Our target was a bacterial DUF2853 domain-containing protein.

Target sequence: MAKAADYMDNVKKYDSGASEAVIQKICNYLGIALTNRDSSLVSCSDQTEIDRVVKGFCAKKLGQNASDAQTACEAVCATMKEDRMKSRVTFYYLLAKNSGGLGQFGG

Starting binder, a 90-residue miniprotein: SRAVRAVRSEFRDDVLGLEEFLDYLRRKQRAGASTGEIEELKRMLREGVRQVREIYERRIRTELAGESPAVRRSFAAEVDRSLGRLARQI

The two are predicted to dock like this:
Amino acid sequence: MAKAADYMDNVKKYDSGASEAVIQKICNYLGIALTNRDSSLVSCSDQTEIDRVVKGFCAKKLGQNASDAQTACEAVCATMKEDRMKSRVTFYYLLAKNSGGLGQFGG
Amino acid sequence: SRAVRAVRSEFRDDVLGLEEFLDYLRRKQRAGASTGEIEELKRMLREGVRQVREIYERRIRTELAGESPAVRRSFAAEVDRSLGRLARQI
């Protein structure tokens, strides 16, 4: 299993109060995607990548409609602009936090 | 019960994660990824399914040991159906 400790520094760059327990649940959610470098990152310049986040995590876990999810992804992309290589763990964390959905991960 | 609801919620999250990886694999297939890459991604996903099944079969025996046999059997059936449906799509 991916360990939350490996992702905490990057997440805390964007939310210093992030709980390791919450991040561990996000790591567990992402599962085997974190064992493959390409699937462990999010490319904001690739709309097909963003579409999959919208249709998958945003819709199926967070319950967002496509329009709200697209807007939420754009906001997270803007927030993470200084990270050229955007961690999927941090990206999903911010999507959950910004939508008020951290409770779904124990937060 | 609260224990069953918590374990079931975690199981459903694990299934969602496996489904996201299946969607990733299908994207690589449509994009023309090599046969070797596709087979490796399939192997990873099959192993993920096996691991999730083993985890929840163990959790039923341990964390849900205090639940009625009917409740344990009902959740075991859910685990089998969900993972079986996903595995058939690989």

All structures and binding effects here were computed rather than measured, and may be mistaken.

## Variant 1: D13L

After D13L, the binder showed a large loss in predicted affinity relative to the starting design, our first baseline. D13, on the binder's first helix, had rested against target Y29 and K61 and formed a salt bridge with that lysine. Leucine cannot pair with a charge, which may explain the loss, but the variant could not be placed reliably on the target.

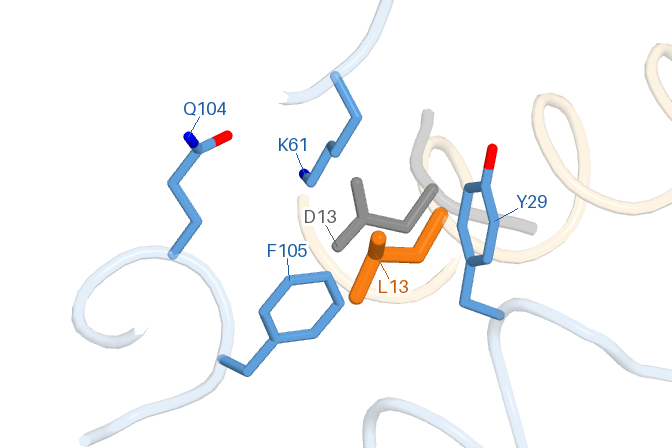
Binder D13L near target Y29 and K61, with the old side chain in gray, the new one in orange and target residues in blue. The close-ups each come from a single predicted structure, whose polar contacts are dashed; some don't hold up in repeat predictions, and the text doesn't count them.

## Variant 2: Y24R

The prediction for Y24R placed it far below the baseline. Further along the first helix, the tyrosine had hydrogen-bonded to target N36 and D38 and touched S39. No dependable binding geometry emerged for arginine, so we could only speculate that another positive charge was unwelcome beside binder R27, itself close to target R52.

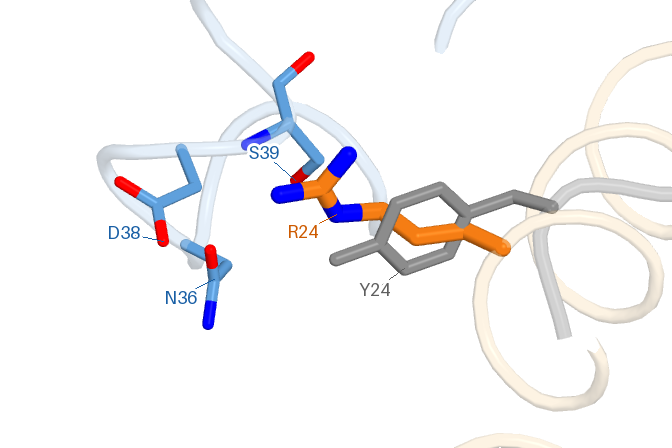
Binder Y24R beside target N36, D38 and S39.

## Variant 3: L16Y

The computed effect of L16Y on binding was strongly detrimental. This first-helix leucine had nestled against target Y29 and K60. A bulkier, more rigid ring may not have fitted there, although the modelled complex was too uncertain to tell.

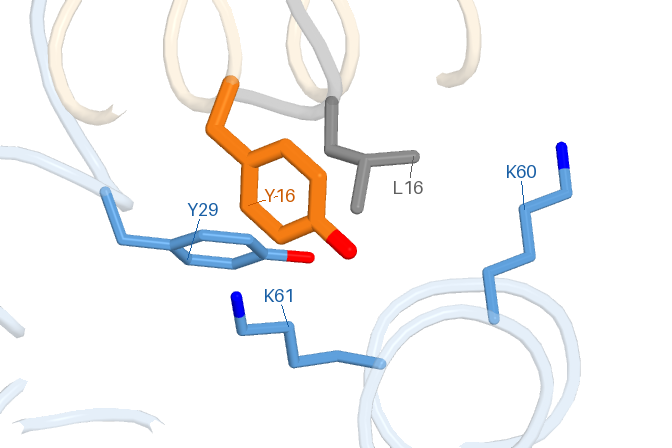
Binder L16Y with target Y29, K60 and K61.

## Variant 4: E10K

The E10K variant was expected to bind much less avidly than the baseline. E10, early in the first helix, had only grazed target K25. Repulsion between two lysines was plausible, but with so faint a contact and no trustworthy new structure, the size of the loss went unexplained.

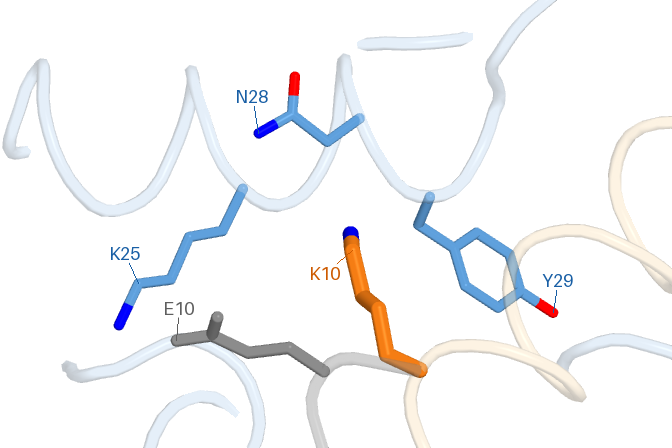
Binder E10K near target K25, N28 and Y29.

## Variant 5: R27D

Taken on its own, R27D appeared to favor predicted binding strongly. On the first helix, R27 had formed a salt bridge with target D38, but had also pressed against the like-charged target R52. Aspartate bridged to R52 instead and touched target T48, so the gain probably came from turning repulsion into attraction. Binder D23 also met target R52 and binder M44 met target N36, while binder D13 and E20 lost their packing against target Y29. This became the baseline.

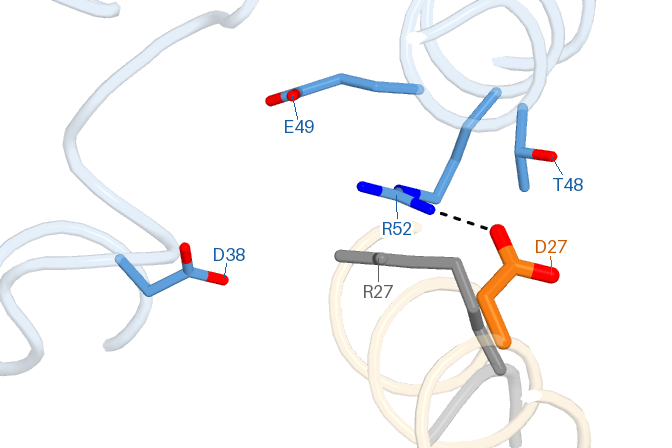
Binder R27D among target D38, T48, E49 and R52.

## Variant 6: L18Y

With L18Y, the modelled complex seemed more loosely bound than our new baseline. The first-helix leucine had scarcely reached target I32, whereas tyrosine lay against it. Binder M44 shifted from target N36 to I32, and binder E19 gained a salt bridge with target K60. These contacts did not explain the decline.

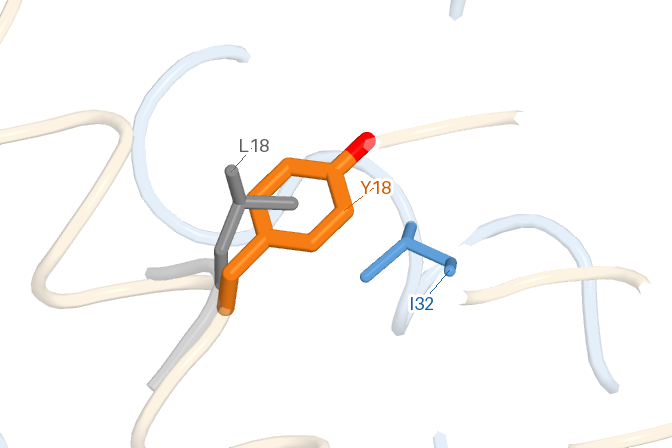
Binder L18Y next to target I32.

## Variant 7: Y24I

After Y24I, predicted affinity fell far below the baseline's. Isoleucine still touched target S39 and R52, but lost the tyrosine's hydrogen bonds to N36 and D38, and binder E37 now lay near the like-charged target D38. A short, nonpolar side chain probably offered this polar patch too little in return.

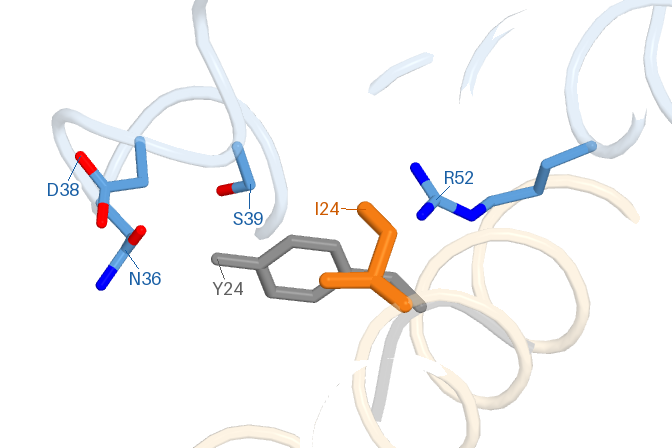
Binder Y24I with target N36, D38, S39 and R52.

## Variant 8: D13E

The calculation put D13E well beneath the baseline, a large drop. Glutamate kept the salt bridge with target K61, but binder L16 lost contact with target Y29, and binder Y24 lost its hydrogen bond to target N36. The extra carbon may have displaced the helix. Together with D13L, this suggested that both charge and length mattered here.

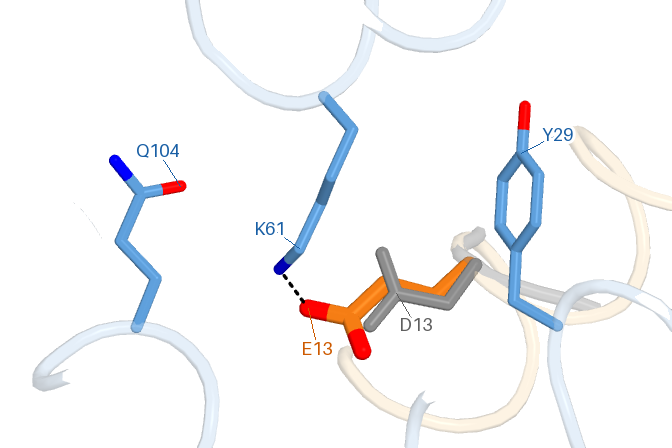
Binder D13E near target Y29, K61 and Q104.

## Variant 9: Y24R with D27 in place

The predicted effect of Y24R on this baseline was favorable. Arginine lay against target S39 and R52, gave up the hydrogen bonds to N36 and D38, and sat near the positive charges of target R52 and R88, so its own contacts hardly explained the gain. Elsewhere, binder D14, E20 and M44 picked up packing against target N28, Y29 and I32 respectively, while binder K28 lost its bridge to target D38 and binder L45 left target I32.

Recall that this same substitution fared very badly earlier. The only difference was R27D, which may have relieved enough positive charge to accommodate it. The design carrying both became the baseline.

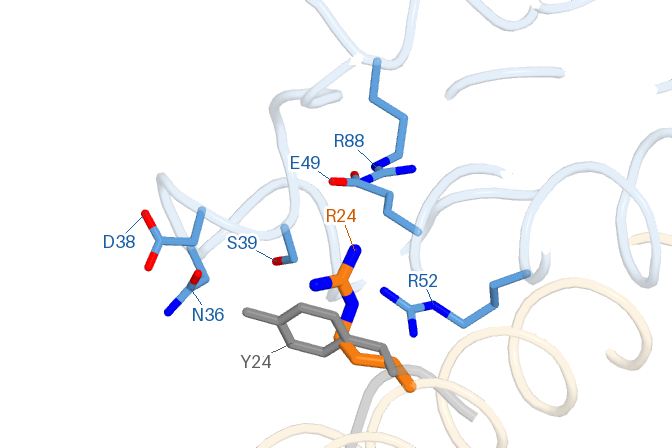
Binder Y24R among target N36, D38, S39, R52 and R88.

## Variant 10: D14R

The D14R variant was predicted to bind about as well as this baseline. On the first helix, arginine kept the aspartate's contact with target N28 and added a hydrogen bond. That neutral partner apparently tolerated either charge, and D14 stayed.

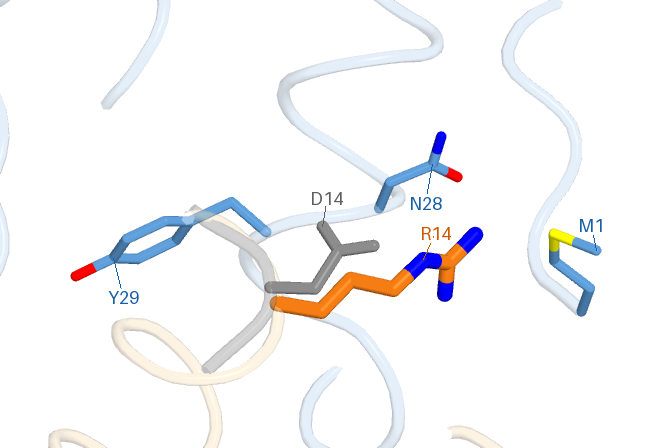
Binder D14R near target M1, N28 and Y29.

## Variant 11: E10D

By itself, E10D appeared neutral for computed binding. By now binder E10 formed a salt bridge with target K25, and aspartate preserved it, perhaps because the flexible lysine could reach either acid. The baseline kept E10.

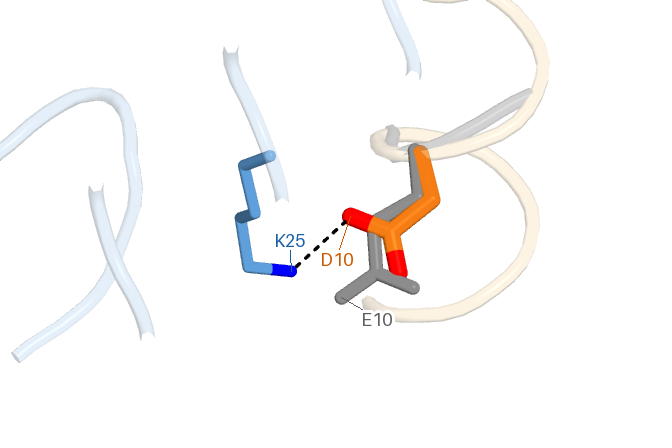
Binder E10D beside target K25.

## Variant 12: E20D

With E20D, the predicted complex seemed far more loosely bound. From the first helix, E20 had packed against and hydrogen-bonded to target Y29 and Y92, and also bonded to the backbone of target F57. Of these interactions, aspartate kept only the hydrogen bond to Y29, and a new bridge from binder R24 to target D38 did not compensate. Notice that the charge was unchanged, so the likely problem was reach.

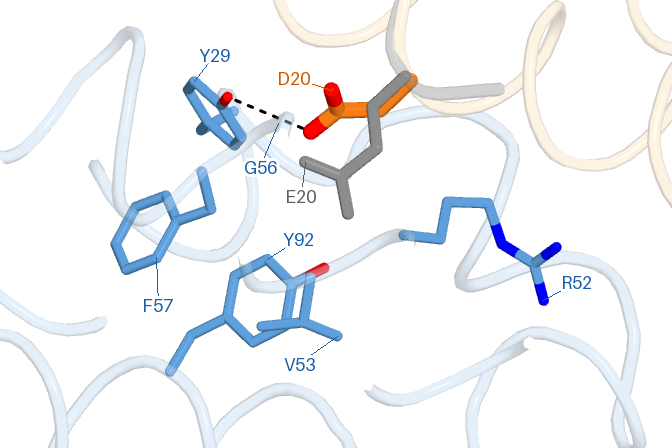
Binder E20D among target residues including Y29, F57 and Y92.

## Variant 13: I55V

After I55V, expected affinity was on a par with the baseline. This second-helix isoleucine had touched target M1, and the smaller valine made no lasting contact. That interaction evidently contributed little, though I55 was retained.

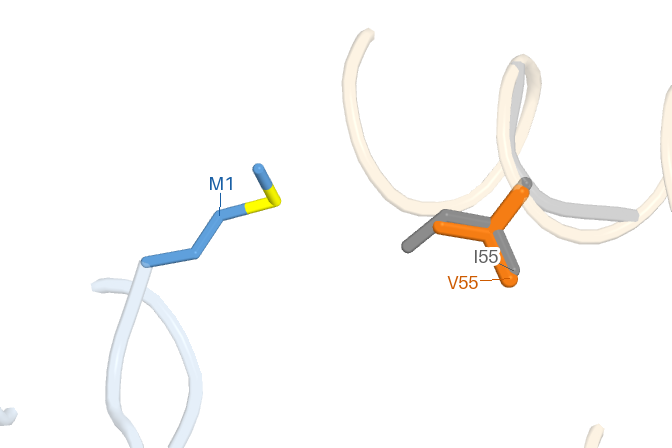
Binder I55V near target M1.

## Variant 14: V49I

The prediction placed V49I level with the baseline. Neither side chain at this second-helix position engaged the target consistently, which probably explained the indifference. V49 remained.

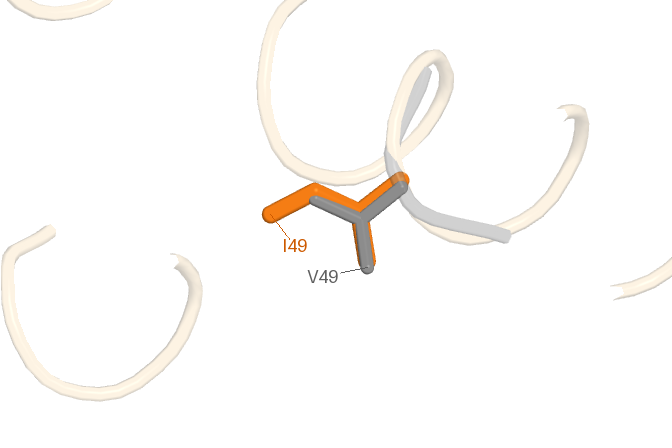
Binder V49I, with no target residue close enough to be drawn.

## Variant 15: D23E

The modelled effect of D23E on binding was neutral. Both acids leaned from the first helix against target R52 without forming a salt bridge, so the extra length seemed to add nothing, and the baseline stood.

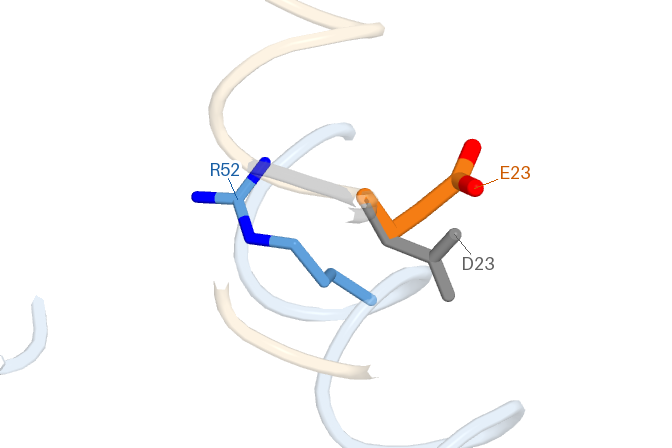
Binder D23E beside target R52.

## Variant 16: D23L

The D23L variant was expected to bind much as the baseline did. Leucine also rested against target R52, while binder E20 gained packing with target G56 and binder D27 with target R52. Position 23 therefore seemed not to need a charge, but the substitution was not carried forward.

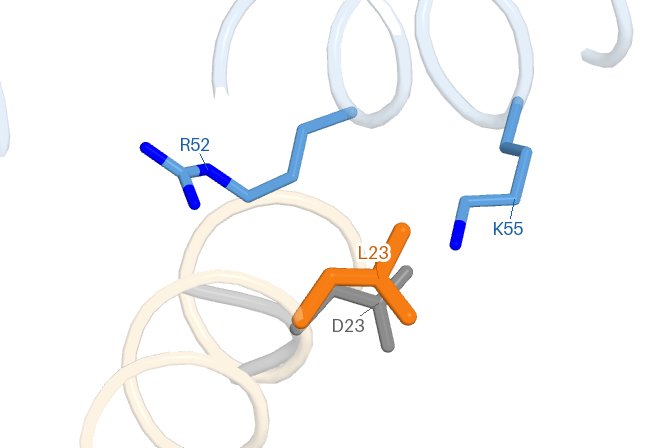
Binder D23L near target R52 and K55.

## The resulting design

The best design overall was variant 9, carrying R27D and Y24R, with predicted binding far better than the start and a confidently modelled interface.

Its sequence: SRAVRAVRSEFRDDVLGLEEFLDRLRDKQRAGASTGEIEELKRMLREGVRQVREIYERRIRTELAGESPAVRRSFAAEVDRSLGRLARQI

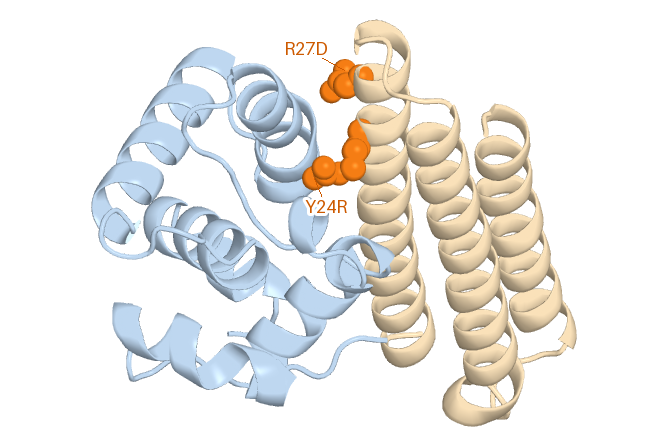
The whole final complex, with the target in pale blue, the binder in pale orange and the side chains that differ from the start as orange spheres.

So what did this target want? The predictions favored a first helix presenting acids to the target's basic and polar groups. Binder position 13 did best with aspartate against target K61, position 20 with a glutamate long enough to reach target Y29, Y92 and the F57 backbone, and position 27 with aspartate facing target R52. Position 10 accepted either acid opposite target K25. At position 24, arginine surpassed tyrosine only once D27 was present.

Nonpolar contact came from binder L16 against target Y29, K60 and K61, and from binder F21 and M44 around target I32, although those last two were never varied. Binder positions 14, 23, 49 and 55 tolerated what was tried. The predictions argued against lysine at 10, leucine or glutamate at 13, tyrosine at 16 or 18, a shorter acid at 20, isoleucine at 24, and arginines at both 24 and 27.